Engineer: The starting design is a nanobody against the protein component of ribonuclease P.

Target: MTASGLTASFPKSNRIQASADFRTNRDNGQRLAKGCLLANWQTLPTGSPSRLGVVTSRRIGKATIRNQARRMIRECFRLHRQALLKPVNLVLVARQSIASRGFHSVERDFLRLLKKTDLLPDSTSAVYQTETSKR

Starting nanobody: EVQLVESGGGLVQPGGSLRLSCAASGGTFGSYWMGWFRQAPGKEREFVAAILMGVDITAYADSVKGRFTISADNSKNTAYLQMNSLKPEDTAVYYCAKFYNGRPSDWGQGTLVTVSS

The predicted pose of the binder on its target:
């Protein structure tokens, strides 16, 4: 039933559950498309867990194709969520081309999205500031 | 329970080179950031360089760009910091760190680098 078989490392706290959260993300969040994926995201307060929402429409295919797309997208997030240096509500929308893609092709597009966002560090970022300095 | 095993460091003359290594042991999964911070006496700990293990995307502090190179051997979960053209202001204790949820969370014991004529 779960997309990747990773029940313990992808709990409900890492999934967008409320429809209001999906709408807020869509209406107020940032947006980017690469290949078979469209990303929509908002940053969350420091300390929050990042969350993933996955959107598949009937345009991409039958239920089996949509379920496979959801599984591949969840696996990408599971594998690479630690690359994100800011907590986010991330919505990934499967585009029609995902129907003919294997996991590694989806993963490539996912990583291309990450590289184009401000969620990875740059050379001057203070995202890794420590709070362990002397008292 | 991740252990970071650091090696390298020492005393070197200005213009010299050193290579630091940091191996992560214990449960690691997927891609994750590893890197180095440094702390000179009387100063706050500062970012030096980081690499996204598994993917090899890198980031550098401006003060070390062009002189330091971070790399990875992903089969060994080991990051390397090649430090060239070393200057006295590079003198510091260098700490390897592994990130979790966007912040450095596991730290090595620190390795002293002294650059002195």
């Amino acid at each position: 039933m779960t997309a990747s078989g990773l029940t313990a490392s992808f709990p409900k706290s890492n999934r967008i559950q409320a429809s209001a959260d999906f709408r807020t993300n869509r209406d107020n969040g940032q947006r980017l498309a690469k290949g078979c994926l469209l990303a929509n995201w908002q940053t969350l307060p420091t300390g929050s867990p990042s969350r993933l929402g996955v959107v598949t429409s009937r345009r991409i295919g039958k239920a089996t194709i949509r379920n496979q797309a959801r599984r591949m997208i969840r696996e990408c997030f599971r594998l690479h969520r630690q690359a994100l240096l800011k907590p986010v509500n991330l919505v990934l929308v499967a585009r029609q081309s995902i129907a003919s893609r294997g996991f590694h092709s989806v993963e490539r597009d996912f990583l291309r999205l990450l590289k184009k966002t401000d969620l990875l560090p740059d050379s001057t970022s203070a995202v890794y500031q420590t709070e362990t300095s002397k008292r | 329970e991740v252990q970071l095993v650091e090696s390298g460091g020492g005393l070197v003359q200005p213009g010299g080179s050193l290579r630091l290594s940091c191996a992560a042991s214990g449960g690691t999964f997927g891609s994750y950031w590893m890197g180095w911070f440094r702390q000179a006496p009387g100063k706050e700990r500062e970012f030096v360089a980081a690499i996204l293990m598994g993917v090899d995307i890198t980031a550098y502090a401006d003060s070390v760009k062009g002189r330091f190179t971070i790399s990875a051997d992903n089969s060994k979960n080991t990051a390397y910091l090649q430090m060239n053209s070393l200057k006295p202001e590079d003198t510091a204790v260098y700490y390897c760190a592994k990130f979790y949820n966007g912040r450095p969370s596991d730290w090595g014991q620190g390795t002293l680098v002294t650059v002195s004529s």

How does it sit?

Analyst: Every structure and outcome here is computed, not measured. With each chain numbered sequentially, the binder's CDR1 lies along the target's L79 to A83, and CDR2 reaches A83, L111, K115 and P121. CDR3 meets the target's Q82, L85, Y128 and E131, while the framework's F37 and F47 also rest on the target's Y128.

Engineer: This design is our first incumbent, the best so far. Round one edits the binder, F to S at position 29 and W to F at 33. F29 rests on the target's L6, R78 and L79. W33 hydrogen-bonds to the target's A83 backbone and contacts A83, L85 and P121. Is this predicted to strengthen binding?

Analyst: No, it probably weakens it greatly. The pose moves, S29 only grazes the target, and F33 lies against the target's A83, L120, P121 and Y128. Losing one aromatic ring and tryptophan's hydrogen-bond donor together may explain it.

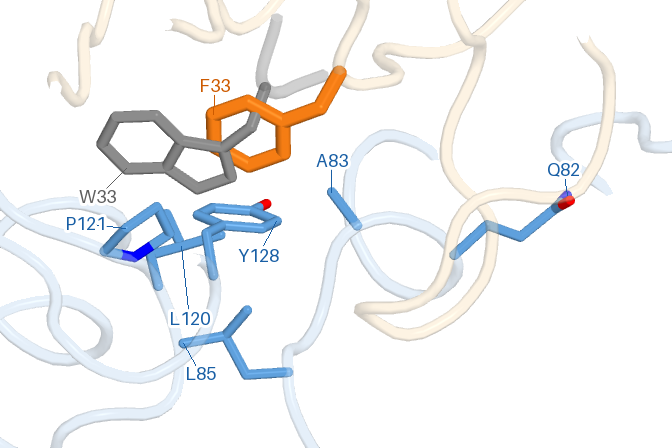
W to F at 33, with the old side chain gray, the new one orange, and target residues including A83, L120 and P121 blue. Here and below, any dashes link polar atoms that lie close in one sampled model; only those that persist from model to model count as bonds in the text.

Engineer: Next come F to V at 29, S to Y at 31, Y to Q at 32 and P to H at 104. S31 hydrogen-bonds to the target's L79 backbone and H80, while Y32 and P104 make glancing contact. Is it correct that this should outperform the incumbent?

Analyst: Incorrect; it is predicted to underperform badly, with no reliable placement. Tyrosine may be too large for the serine's site, though the other edits could contribute.

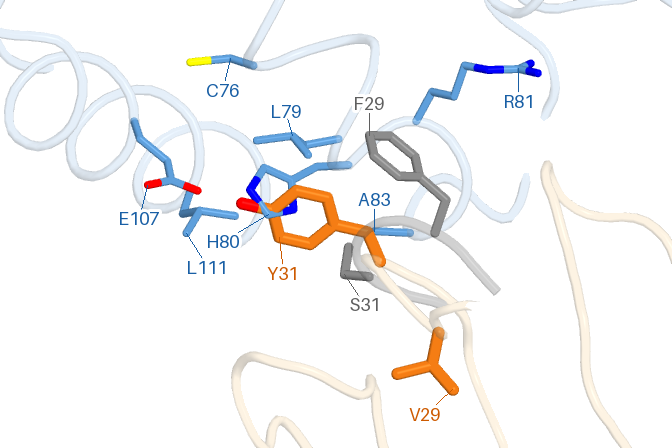
S to Y at 31 and F to V at 29, overlaid on the incumbent's pose near target L79 and H80.

Engineer: Take L to M at 52, in CDR2, and F to H at 99, in CDR3. L52 contacts the target's A83, and F99 its L85 and Y128. True or false: this is expected to cost binding.

Analyst: True, a clear loss is predicted. In a shifted pose, M52 reaches the target's H80, A83 and L120, and H99 keeps Y128. Both H99 and W33 lose the target's L85, which may suit polar histidine less than phenylalanine.

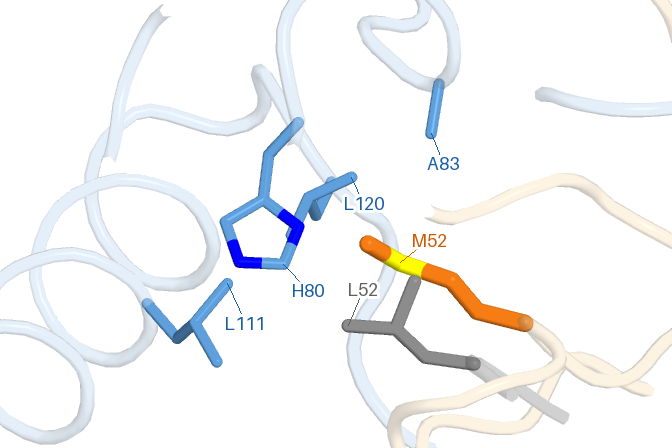
L to M at 52, beside target H80, A83 and L120.

Engineer: Now S to T at 31, Y to M at 32, I to V at 57 and N to L at 101. Besides S31's bonds, this affects I57's contact with the target's K115 and N101's hydrogen bonds to its Q82. Is the predicted binding stronger?

Analyst: No, it is predicted to be far weaker, and the pose is uncertain. Leucine's side chain cannot hydrogen-bond as asparagine's does, which is one possible cause.

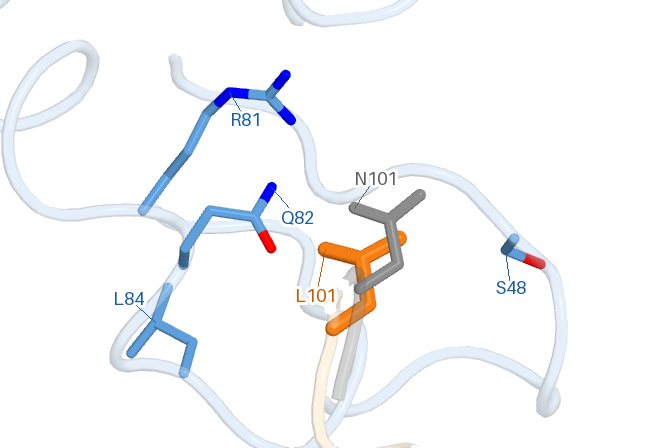
N to L at 101, overlaid on the incumbent's pose near target R81, Q82 and L84.

Engineer: Consider W to T at 33 and P to W at 104. W33 covers the target's A83, L85 and P121, and P104 brushes its Y128 and T130. Should this outperform the incumbent?

Analyst: No, it is expected to fall far short, without a settled pose. Threonine probably covers too little of that nonpolar patch, and the new tryptophan may disturb CDR3.

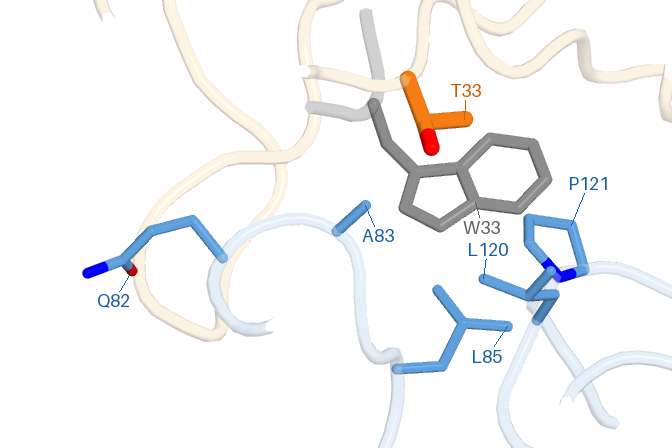
W to T at 33, near target A83, L85 and P121.

Engineer: Then A to Y at 59 and N to T at 101. A59 sits against the target's P121, and N101 bonds to its Q82. True or false: modelled binding would suffer.

Analyst: True, heavily, in a prediction that yields no dependable complex. Tyrosine may crowd the target's proline, or threonine may lack asparagine's reach.

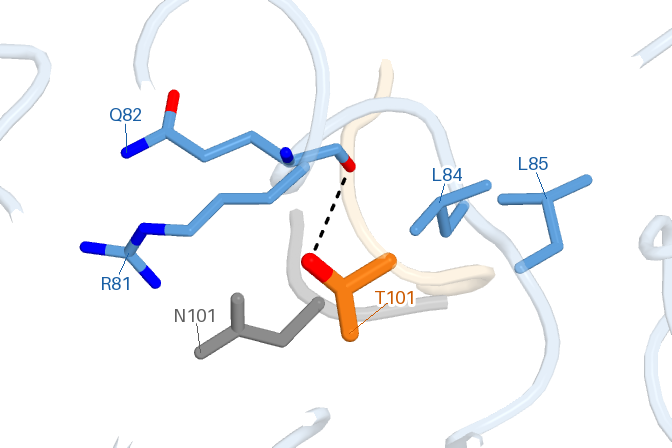
N to T at 101, near target Q82 and L84.

Engineer: Another round has A to V at 59, N to T at 101, G to N at 102 and P to A at 104. G102 skims the target's L84, L85 and V127, and the others sit as before. Is this likely to help?

Analyst: No, it probably hurts greatly, and the binder has no clear seat. Threonine at 101 features in consecutive losses, but never alone, so it remains only a suspect.

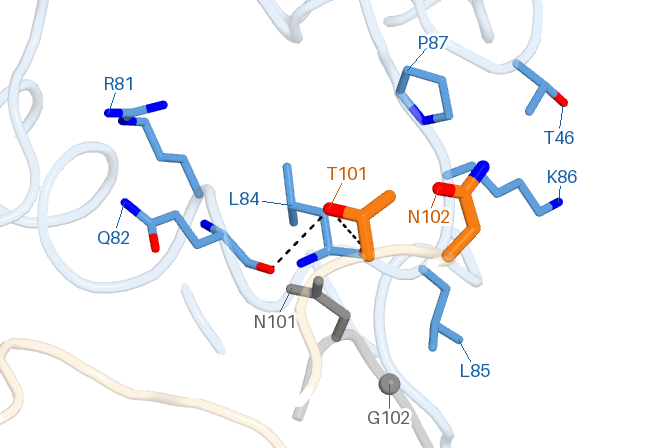
N to T at 101 and G to N at 102, near target Q82, L84 and L85.

Engineer: What about F to S at 29 with S to T at 31? Both old residues meet the target's L79, and S31 also bonds to its H80. Is it fair to expect this to beat the incumbent?

Analyst: No, it is modelled as far worse, with an unresolved pose. Threonine keeps a hydroxyl, but its extra methyl may fit poorly, and the loss of F29's ring could also matter.

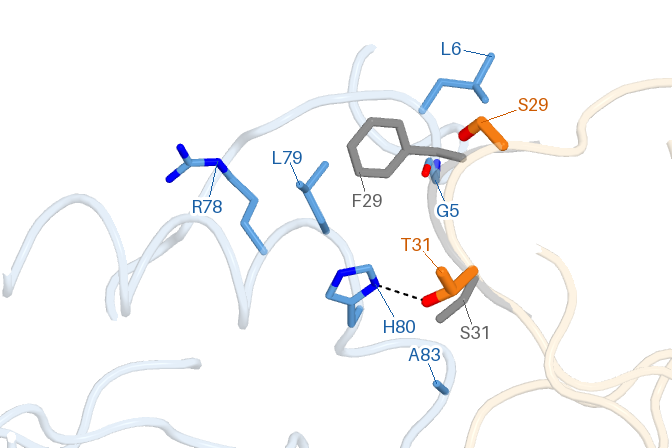
S to T at 31 and F to S at 29, near target R78, L79 and H80.

Engineer: Staying in CDR1, take G to A at 30 and Y to I at 32. G30 just brushes the target's L79, and Y32 its Q82. True or false: this would lower the computed binding.

Analyst: True, a large loss is predicted, with no trustworthy pose. Such light contacts don't explain it, though these residues may shape the loop.

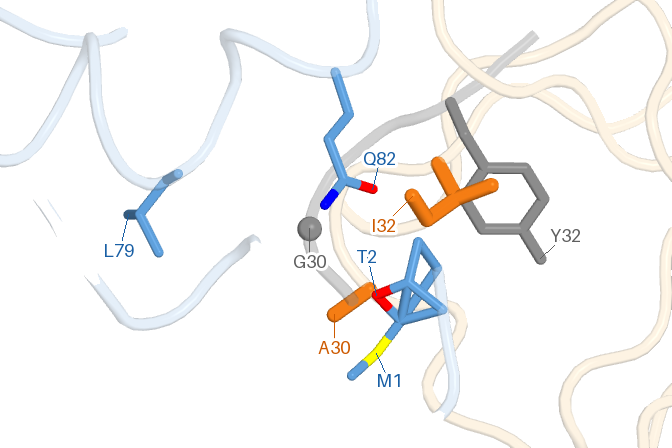
Y to I at 32 and G to A at 30, near target L79 and Q82.

Engineer: Next, S to L at 31, F to I at 99, R to K at 103 and P to Q at 104. R103 forms a salt bridge with the target's E131, and the rest sit as described. Is binding expected to improve?

Analyst: No, it probably drops steeply, and placement is doubtful. Lysine preserves the charge, but leucine removes the hydroxyl at 31 and isoleucine the ring at 99. Either might matter.

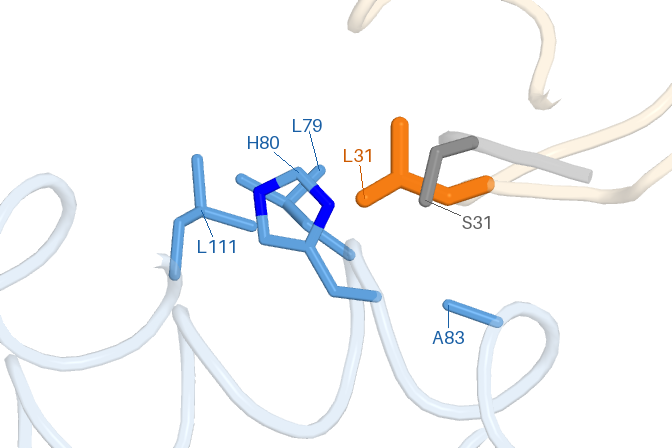
S to L at 31, overlaid on the incumbent's pose near target L79 and H80.

Engineer: Now G to D at 30, S to T at 31, V to I at 55 and F to I at 99. V55 rests on the target's L111, G30 and S31 meet its L79, and F99 its L85 and Y128. Would this outperform the incumbent?

Analyst: No, it is predicted to trail badly, with no convincing pose. Even mild enlargements may crowd a close fit, but these edits cannot be separated.

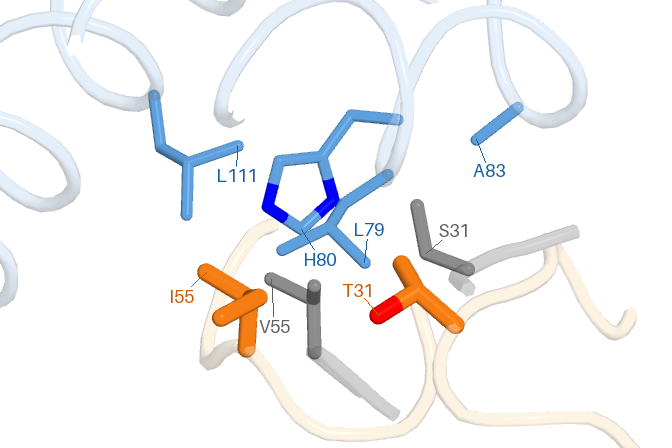
S to T at 31 and V to I at 55, near target H80 and L111.

Engineer: Consider W to D at 33, V to Q at 55, F to Y at 99 and G to H at 102. The old residues touch the target's A83, L111, Y128 and L84, respectively. True or false: some predicted binding would be lost.

Analyst: True, much of it, by prediction, and no firm pose emerges. Putting charged aspartate and polar glutamine against nonpolar surface probably costs hydration for little return.

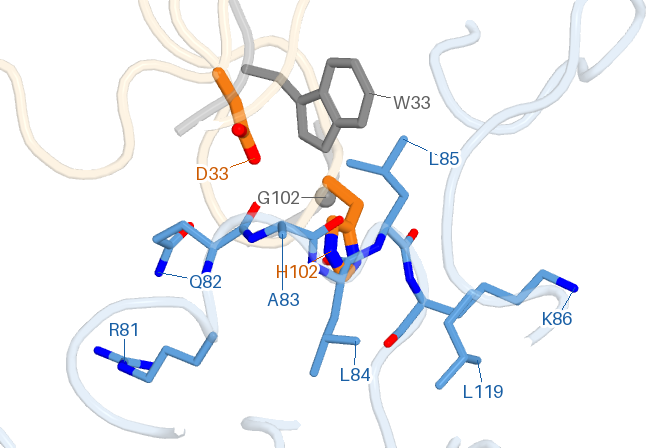
G to H at 102 and W to D at 33, overlaid on the incumbent's pose near target A83, L84 and L85.

Engineer: Then G to A at 30, W to R at 33, F to S at 99 and P to K at 104. W33 and F99 share the target's L85, while G30 and P104 touch only lightly. Is a gain likely?

Analyst: No, a severe loss is likely, with the binder's position unclear. Removing both rings plausibly leaves that nonpolar surface poorly covered.

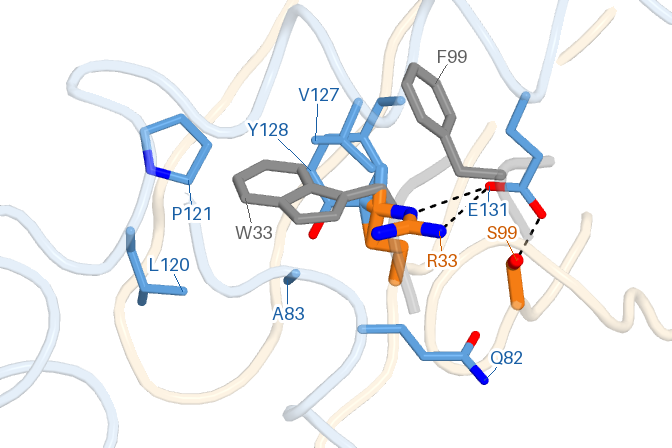
W to R at 33 and F to S at 99, near target A83, P121 and Y128.

Engineer: Take S to T at 31, I to L at 57, G to D at 102 and R to F at 103. The old residues meet the target's H80, K115, L84 and E131, respectively. Is it correct that better binding is predicted?

Analyst: Incorrect; far worse is expected, without a credible pose. Phenylalanine cannot form the salt bridge, and every variant that replaces S31 has fared badly, though always alongside other edits.

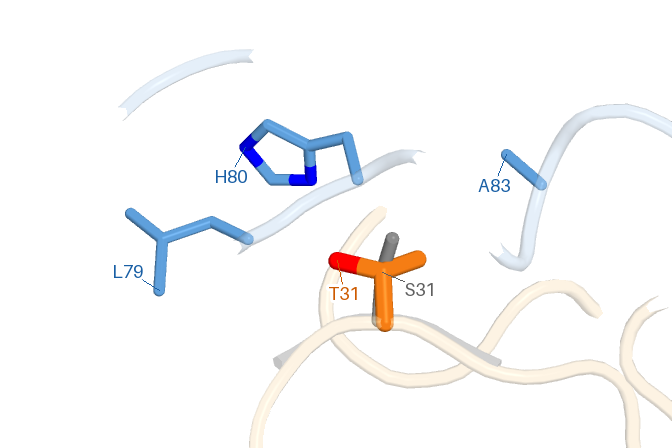
S to T at 31, overlaid on the incumbent's pose near target L79, H80 and A83.

Engineer: Next, F to D at 29, G to Y at 30, W to I at 33 and R to L at 103. F29 and G30 meet the target's L79, W33 its A83, and R103 its E131. True or false: this is expected to cost binding.

Analyst: True, the computed loss is large and the pose unreliable. Both original CDR1 rings at 29 and 33 go, along with the charge at 103, so several causes are plausible.

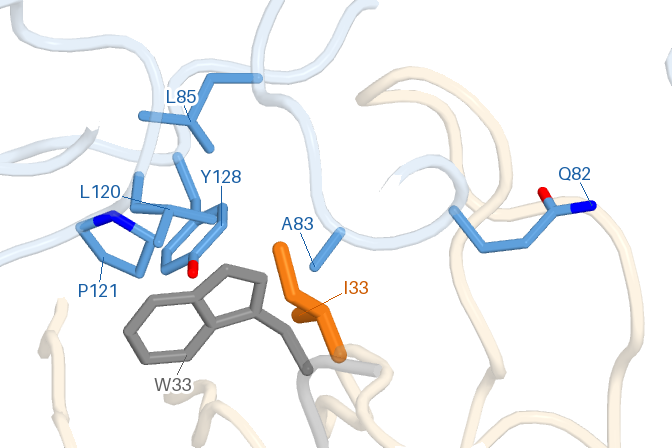
W to I at 33, near target A83, L85 and P121.

Engineer: In CDR3, take Y to D at 100 and N to Q at 101. Y100 leans on the target's Q82, and N101 hydrogen-bonds to it. Is this predicted to strengthen binding?

Analyst: Yes, a clear gain is likely, and both edits enter the new incumbent. The pose shifts, and D100 only grazes the target. Q101 bonds backbone to backbone with the target's Q82 and hydrogen-bonds to the side chain and backbone of its S50. The binder's K98 now bonds to the target's Q82, while L52 gains its L120 and R103 its T46. Glutamine's longer amide may supply reach and bonding that threonine and leucine cannot combine, though the two edits share the credit.

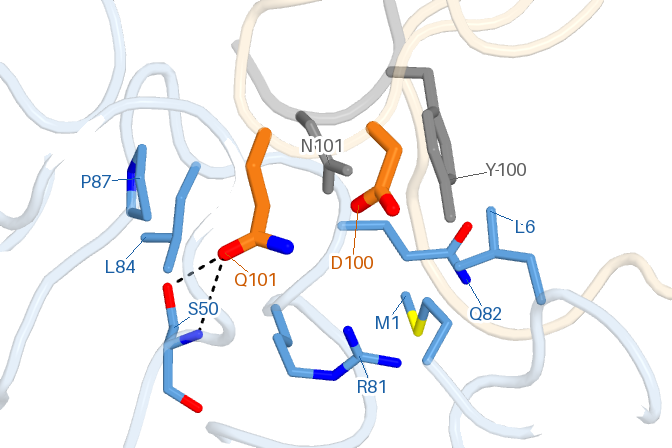
N to Q at 101 and Y to D at 100, near target S50, Q82 and L84.

Engineer: On that design come F to S at 29, W to F at 33, D to G at 56 and S to T at 105. F29 now rests on the target's A8, R78 and L79. W33 contacts its A83, L85, P121 and Y128, hydrogen-bonding to A83 and Y128. D56 and S105 have no lasting contact. Should this outperform the incumbent?

Analyst: Yes, it is predicted to do clearly better, and all four edits carry forward. With another shift, F33 lies on the target's A83, L120 and P121, and S29 skims its Q82. The binder's A59 picks up the target's P121 and Q101 its P87, while L52 loses L120. G56 and T105 still make no lasting contact.

The same edits at 29 and 33 fared far worse in round one. The altered CDR3 may now accommodate them, or the edits at 56 and 105 may help indirectly. The contacts don't settle which.

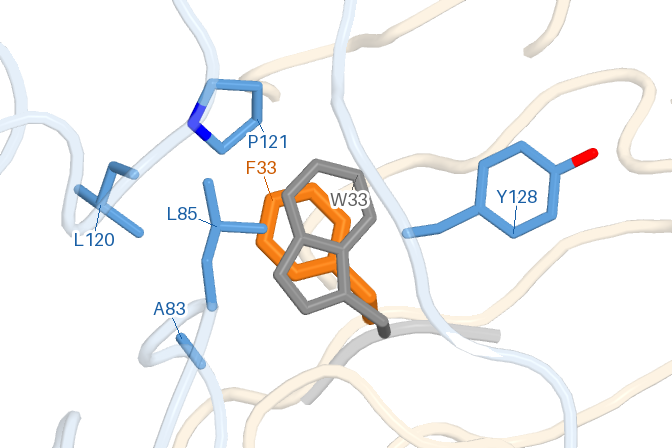
W to F at 33, beside target A83, L120 and P121.

Engineer: Now T to Y at 28 and G to P at 102. T28 brushes the target's Q82, and G102 now bonds backbone to backbone with its L84. True or false: this would reduce the modelled binding.

Analyst: True, a large loss is predicted, with no secure pose, so the incumbent stays. Proline lacks a backbone NH and restricts the loop. Asparagine, histidine and aspartate here also accompanied losses, suggesting a need for glycine's small size or flexibility, though none appears alone.

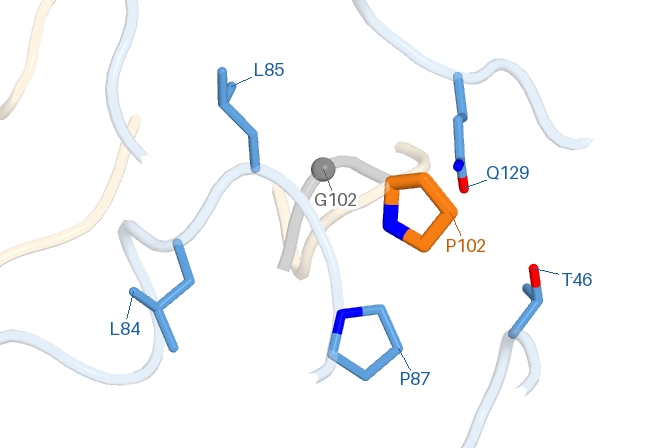
G to P at 102, overlaid on the incumbent's pose near target L84, L85 and P87.

Engineer: Which design comes out best?

Analyst: The one from round seventeen, carrying S29, F33, G56, D100, Q101 and T105. Its predicted binding is far better than the start's, and its modelled interface is confident.

Final nanobody: EVQLVESGGGLVQPGGSLRLSCAASGGTSGSYFMGWFRQAPGKEREFVAAILMGVGITAYADSVKGRFTISADNSKNTAYLQMNSLKPEDTAVYYCAKFDQGRPTDWGQGTLVTVSS

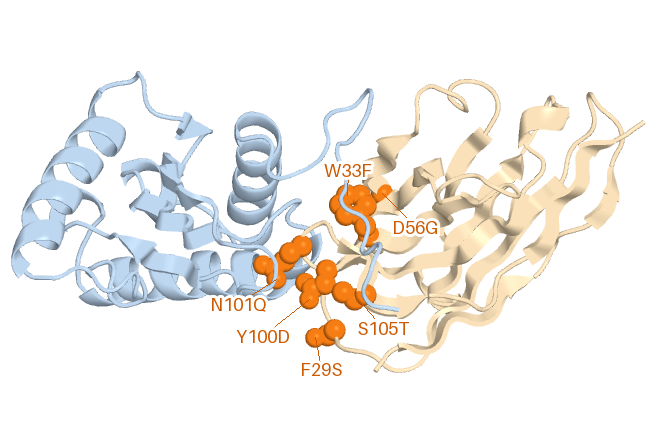
The final complex, with the target pale blue, the binder pale orange, and side chains that differ from the start as orange spheres.

Engineer: What does this target want from a binder?

Analyst: The predictions favor hydrogen bonds along the target's L79 to L84. On the binder, that means a small serine at 31 for the target's L79 and H80, lysine at 98 for its Q82, a long amide at 101 for its S50 and Q82, and glycine at 102 for its L84 backbone.

Beside these, they favor nonpolar cover of the target's A83, L120 and P121, with an aromatic ring at binder position 33 supported by L52, I57 and a small A59. The binder's Y32, F47 and R103 add contact with the target's Q82, Y128 and T46, respectively.

They argue against larger residues at 31, 59 or 102, nonaromatic ones at 33, and leucine or threonine at 101. Those cautions all come from combined edits, and a pair that is predicted to weaken one design can still belong to a better one.